Student: The target is a VOC domain-containing protein from Paenibacillus.

Target sequence: MTNQILIQGIGQVSVPVRNLEASLGFYRDVLGLPVLMAQHNMAILDCGGIHLLLSLPENEEHEGAGSTLYFNVSDIQASFEGLRSQDVSVVGAPHKVGDLGSVEVWLAFFKDPDGNLQALRGEVVKG

Starting minibinder sequence: GLSEEELREAIENMLEMLQDYERIFGEADDEMQIVMLFTMDMIFLLMLELRNQVEVPEDLDELFDEAREFMEEARRERRRRQ

Structure prediction before any mutation:
């Protein structure tokens, strides 16, 4: 048997930020994620057991856009209204992307203070 | 789990959603086009997942290919504008 890479899951995801204070405030206060650690150049928040790392880029190579993160929520319509009521920059409205049996999958896109495109993801029970 | 009929209906509904996005894509501004492409990717991936659970008629395979080609061409066109 050859050695295999046995991935057990994603432990941490990086979100590039240029204004750490503003982005930390957003993820902590608007999205409600607990802060695990904060320093002058980085912060780590807990997101459902996965660490969310907010960090300043180390060089120009790391200044590019990060990946879009799809944050699970239990009630996407209510969560979207929460974003709107706090003047979060949204792109469009909540919309259905498909069915997974007894549930519909919905997305709603928004931008954080650094302009990173992020999304809410919700499963809505049909019927 | 869904019945085979329900799976086919879900796939057909998602194809219709993709066709609707294709029809209005060129009218959307740059930021909305980005969101539309991400959304279309998610729809397409869900369809592929469901397709693995049911036998899909050959005519639906052609629609899968057409949807994929649209998304690829749309990305190439956006890249030329950037």
């Amino acid at each position: 048997m050859t050695n295999q890479i046995l991935i057990q899951g994603i432990g941490q995801v990086s979100v590039p930020v240029r204004n750490l204070e503003a982005s930390l405030g957003f993820y902590r206060d608007v999205l409600g994620l607990p802060v695990l650690m904060a320093q002058h150049n980085m912060a780590i928040l807990d997101c459902g057991g996965i660490h969310l790392l907010l960090s300043l880029p180390e060089n120009e190579e790391h200044e590019g856009a990060g990946s879009t993160l799809y944050f699970n929520v239990s009630d996407i319509q209510a969560s979207f209204e929460g974003l709107r009521s706090q003047d979060v920059s949204v792109v469009g409205a909540p919309h259905k992307v498909g069915d997974l049996g007894s549930v519909e999958v919905w997305l709603a896109f928004f931008k954080d203070p650094d302009g990173n495109l992020q999304a809410l993801r919700g499963e809505v029970v049909k019927g | 789990g869904l019945s085979e009929e329900e799976l086919r209906e879900a796939i057909e509904n998602m194809l219709e959603m993709l066709q609707d996005y294709e029809r209005i894509f060129g009218e959307a501004d740059d930021e909305m086009q980005i969101v539309m492409l991400f959304t279309m990717d998610m729809i397409f991936l869900l369809m592929l997942e469901l397709r693995n659970q049911v036998e899909v008629p050959e005519d639906l395979d052609e629609l899968f290919d057409e949807a994929r080609e649209f998304m690829e061409e749309a990305r190439r066109e956006r890249r030329r504008r950037q």

Tutor: All structures and outcomes here are model predictions, and none has been tested experimentally.

Student: Does changing the binder's E to Q at position 31, M to R at 32, V to I at 35 and F to R at 38 improve binding, or is it a liability?

Tutor: It's a predicted liability. The parent sequence, our best so far, uses these positions to cover the target's V91, F109 and L117, and its E31 forms a salt bridge with target K111. The mutant has no reliable pose. Losing that charge pair and bringing arginines to a greasy surface could both hurt.

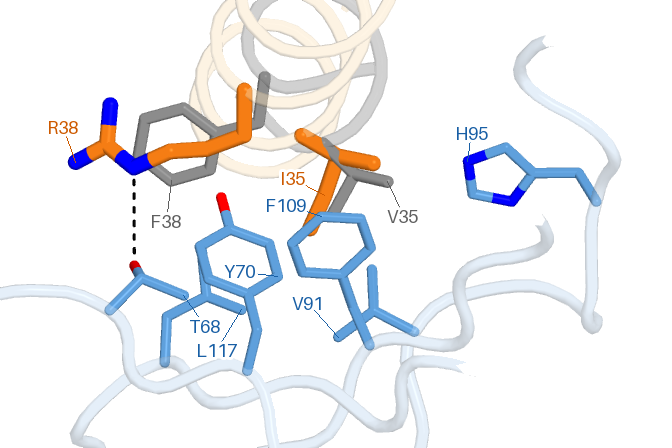
V to I at 35 and F to R at 38 near target V91, F109 and L117, with old side chains gray, new ones orange and target residues blue. These views use one predicted model apiece and draw its polar contacts as dashes; the description keeps to bonds found in a majority of the models.

Student: Is binding lower or higher after F to L at position 38 and N to A at 52?

Tutor: Much higher, as modelled, so this becomes the parent sequence. F38 lies against the target's F109 and L117, whereas L38 meets T68 and F109. Position 52 has no lasting contact either way, so a better fit of the smaller leucine is the likelier cause, though the changes aren't separated.

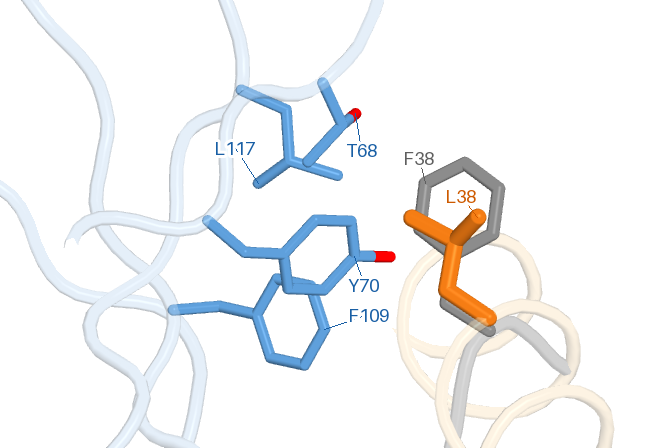
F to L at 38 beside target T68, Y70, F109 and L117.

Student: Is M to N at position 14, with M to I at 17 and I to E at 24, beneficial, detrimental or neutral?

Tutor: Strongly detrimental, by prediction. Binder position 14 trades packing on target G98 for a hydrogen bond to the D99 backbone, and 17 shifts from target V97 to K96. Position 24 stays off the target. Losing methionine's nonpolar contact with V97 may be costly, but any of the three could contribute.

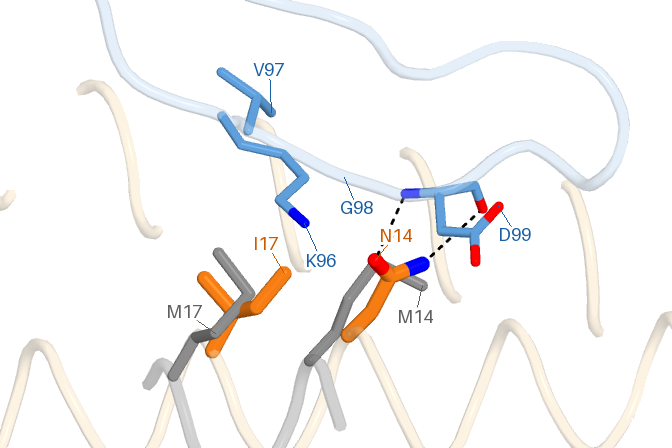
M to N at 14 and M to I at 17 along target K96 to D99.

Student: Say we introduce M to F at position 14, I to E at 34, L to Y at 38 and E to Q at 49. Gain, loss or no real change?

Tutor: A large predicted loss. The parent's contacts include M14 with target G98, L38 with T68 and F109, and E49 with L100. The mutant can't be placed confidently, so crowding by the two new rings is only a guess.

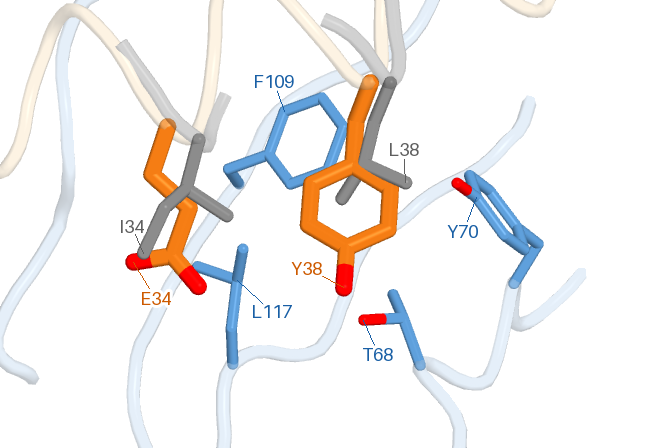
L to Y at 38 and I to E at 34 near target T68, Y70, F109 and L117.

Student: Does a mutant with I to E at position 34, T to S at 39 and I to T at 43 outperform the parent sequence?

Tutor: Yes, it's predicted to, and all three carry forward. Binder E34 rests on target L117, which isoleucine only grazes, and S39 keeps the hydrogen bond to target H95. T43 replaces packing on target V97 with a hydrogen bond to its backbone. A hydroxyl can satisfy an exposed strand backbone as isoleucine cannot, which may explain the gain.

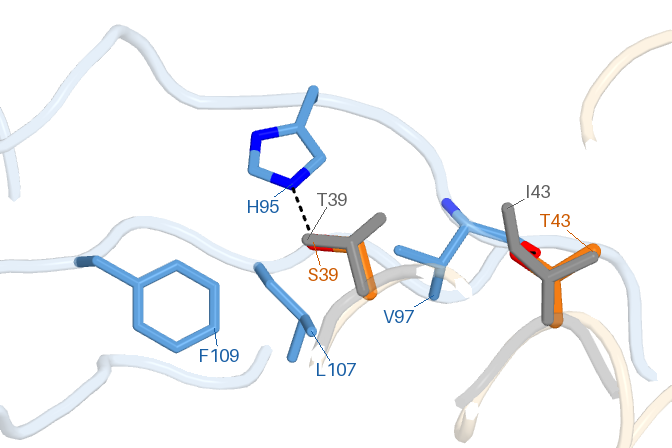
T to S at 39 and I to T at 43 facing target H95, V97, L107 and F109.

Student: Do M to L at position 17 and L to V at 38 help binding, or are they a liability?

Tutor: A liability, in the model. Binder L17 keeps target V97 and adds K96, but V38 only brushes target Y70 and F109. Valine may be too short to fill leucine's place. The binder's E34 also loses target L117, and its L46 loses L100.

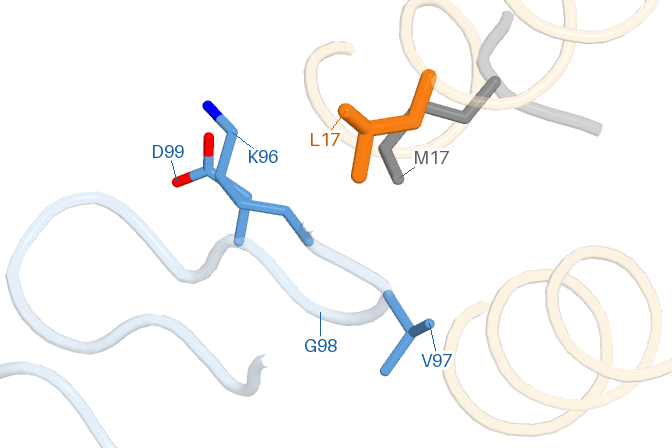
M to L at 17 beside target K96 to D99.

Student: Is binding lower or higher after Y to L at position 21 and L to F at 46?

Tutor: Neither; predicted binding is essentially the same, so the parent stays. Binder position 21 gives up a faint contact with target H95, while F46 covers the same V97, G98, L100 and V105 as leucine. That patch seems to accept a ring without an evident reward.

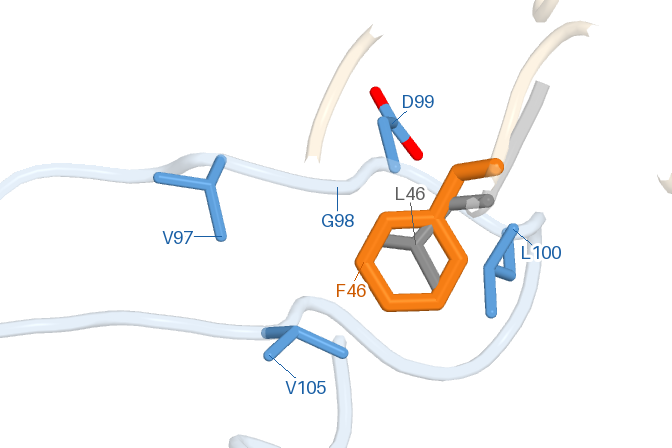
L to F at 46 against target V97 to L100 and V105.

Student: Which label fits M to S at position 32, L to I at 38 and L to G at 46: beneficial, detrimental or neutral?

Tutor: Detrimental, and heavily so in the prediction. No dependable pose emerges. Serine shortens the side chain that meets target V91, and isoleucine reshapes the one on T68 and F109. Glycine removes the cover for target L100 and V105 and tends to destabilize helices, making it a natural suspect.

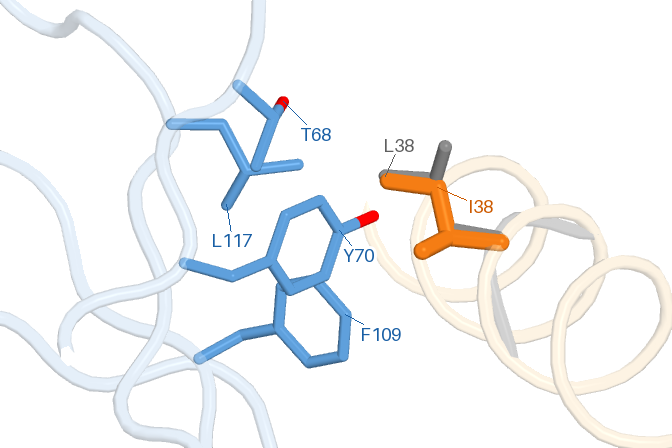
L to I at 38, overlaid on the parent's pose, near target T68, Y70, F109 and L117.

Student: Suppose we put in Y to F at position 21, L to F at 38 and L to Y at 46. Gain, loss or no real change?

Tutor: A computed loss. Binder Y46 keeps leucine's contacts and adds a hydrogen bond to target R121, while F21 still just skims H95. F38 swaps target T68 for L117 again. Undoing the leucine there plausibly outweighs the new bond.

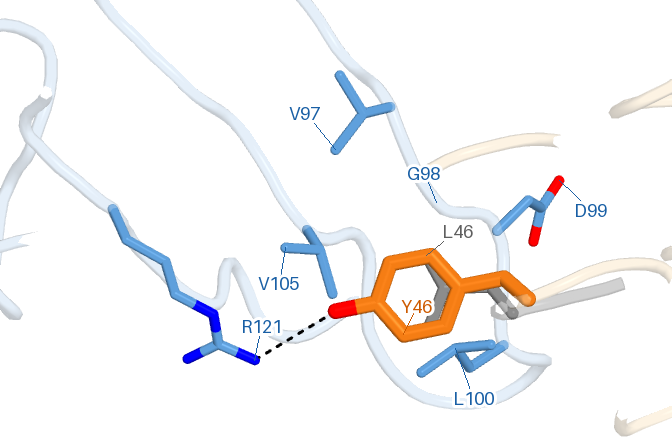
L to Y at 46 with target V97 to L100, V105 and R121.

Student: Does V to L at position 35, with L to D at 46 and E to R at 49, beat the parent sequence?

Tutor: No, it's predicted to fall far short, with no trustworthy pose. The parent's V35 sits on target V91, F109 and L117, and its E49 hardly reaches L100. Aspartate at 46 would press a charge against the target's nonpolar V97, L100 and V105, probably the greatest cost.

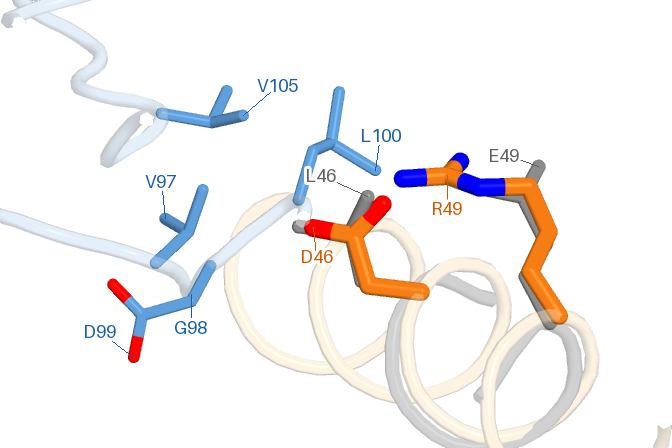
L to D at 46 and E to R at 49, overlaid on the parent's pose, near target V97 to L100 and V105.

Student: Are M to I at position 14 and E to M at 31 an improvement or a liability?

Tutor: A serious liability, as modelled. Binder I14 loses the contact with target G98. M31 keeps target V91 and adds L117, but cannot form the salt bridge with K111. The extra packing apparently doesn't make up for those two losses.

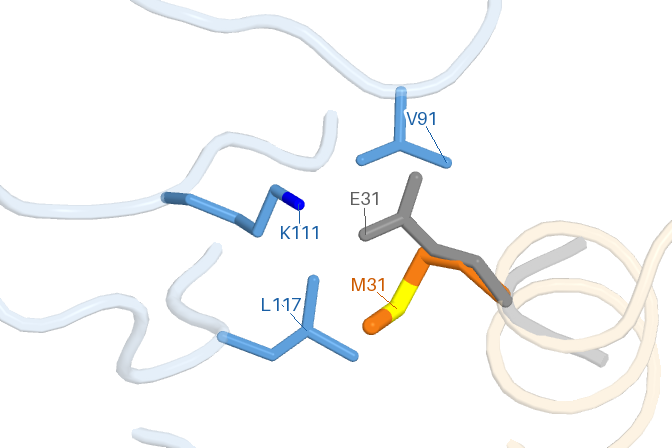
E to M at 31 among target V91, K111 and L117.

Student: Is binding lower or higher after V to I at position 35, L to I at 38 and E to L at 49?

Tutor: Much lower, by prediction. Binder I35 keeps valine's partners, but I38 holds only target F109, dropping T68, and L49 has no lasting contact. The binder's L46 also slips off target V97 and G98. Isoleucine branches close to the backbone, so these two may shift how the helix sits.

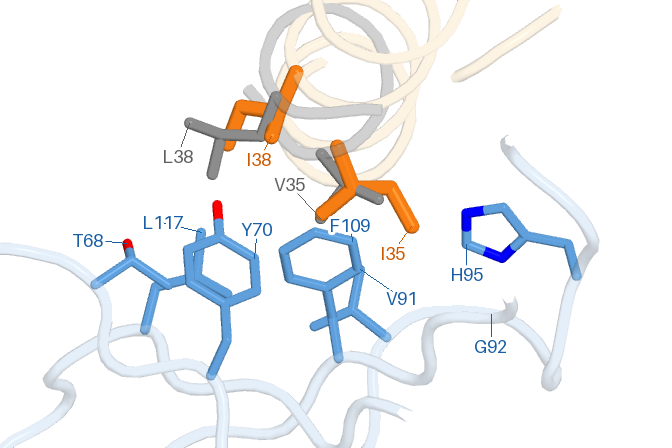
V to I at 35 and L to I at 38 near target T68, V91, F109 and L117.

Student: How would you label E to D at position 4, M to N at 14, Y to F at 21 and M to I at 36: beneficial, detrimental or neutral?

Tutor: Beneficial in the model, making this the parent sequence. Binder N14 keeps target G98 and adds packing on D99 and a hydrogen bond to its backbone. The binder's A10 and N13 also engage D99, and F21 settles on target H95. Positions 4 and 36 stay off the target. N14 also appears in an earlier losing mutant, so its value may depend on its neighbors, such as M17.

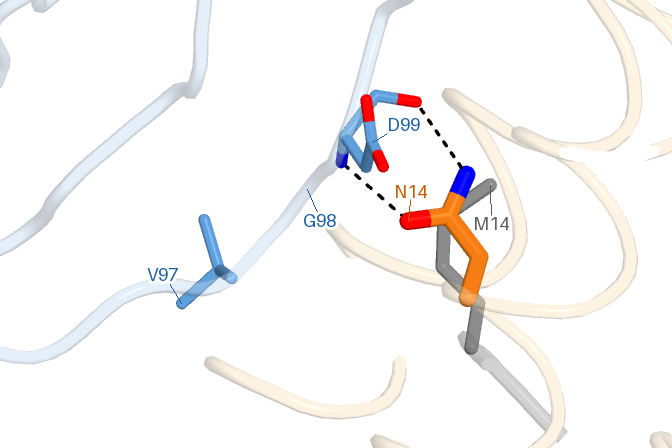
M to N at 14 beside target V97, G98 and D99.

Student: Say we make N to Y at position 14 and M to N at 17. Gain, loss or no real change?

Tutor: A large loss is predicted. Binder Y14 still bonds to the target's D99 backbone, but A10 and N13 lose their D99 contacts. N17 offers a hydrogen bond to the target's K96 backbone in place of methionine's packing from K96 to D99. That long, flexible side chain seems hard to replace.

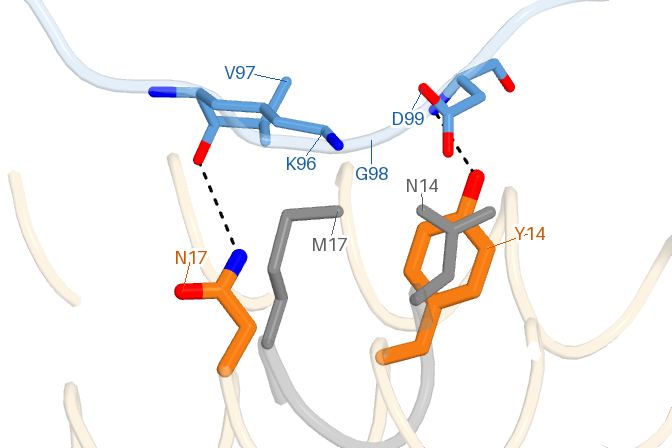
M to N at 17 and N to Y at 14 along target K96 to D99.

Student: Does V to L at position 35 with T to F at 43 outperform the parent sequence?

Tutor: No, it's predicted to underperform. Binder L35 retains target V91, F109 and L117, but F43 loses the hydrogen bond to the V97 backbone and scarcely reaches that residue. This supports a role for threonine's hydroxyl, though the bulkier L35 may also matter.

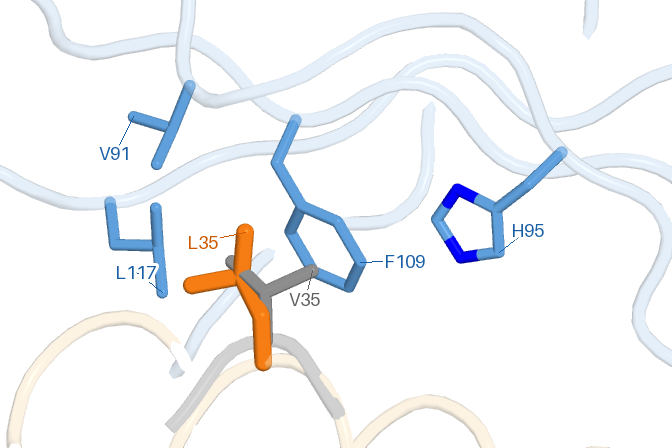
V to L at 35 facing target V91, H95, F109 and L117.

Student: Do F to I at position 21 and L to M at 46 improve binding, or are they a liability?

Tutor: A major predicted liability. Binder I21 loses target H95, while M46 adds V97 and G98 to leucine's L100 and V105. The lost ring may matter, but leucine at 21 seems tolerated earlier, so the contacts don't fully explain so large a drop.

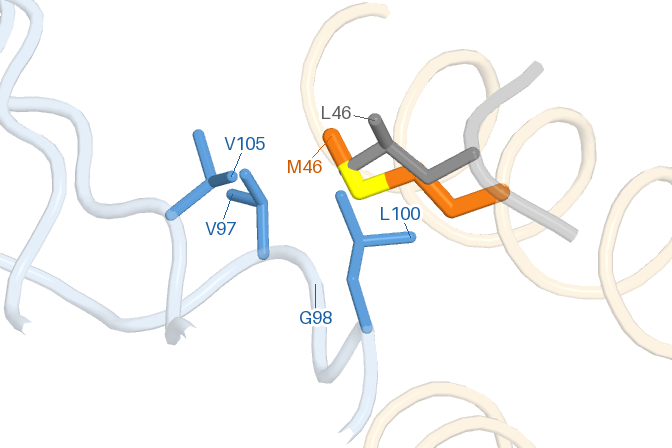
L to M at 46 against target V97, G98, L100 and V105.

Student: Which design is best overall, and what does this target want?

Tutor: The current parent sequence, predicted to bind far better than the start, with a confidently modelled interface: GLSDEELREAIENNLEMLQDFERIFGEADDEMQEVILLSMDMTFLLMLELRAQVEVPEDLDELFDEAREFMEEARRERRRRQ

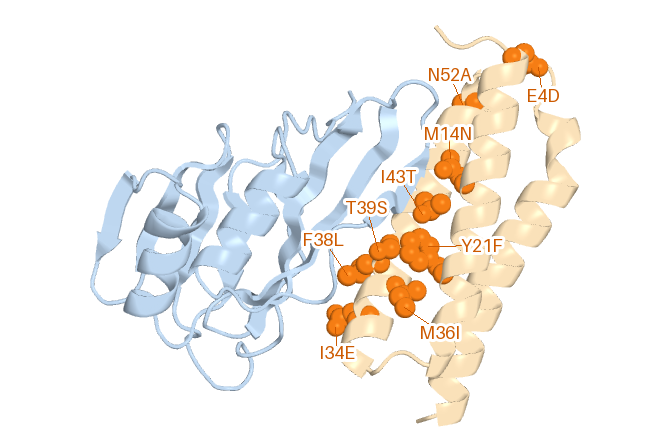
The final complex, with the target pale blue, the binder pale orange and side chains that differ from the start as orange spheres.

Tutor: Since the changes come in groups, individual preferences remain inferences. On the binder's second helix, the predictions favor modest nonpolar side chains: V35 over target V91, F109 and L117, L38 on T68 and F109, and L46 on L100 and V105, where phenylalanine also seems tolerated. They favor an acid at 31 for target K111, and small hydroxyl side chains at 39 and 43 for target H95 and the V97 backbone. On the first helix, they favor M17 along target K96 to D99, N13 and N14 bonding to D99, and F21 on H95.

They discourage rings, arginine, valine or isoleucine at binder position 38, enlarging 35, glycine or aspartate at 46, and giving up M17 or the salt bridge from E31.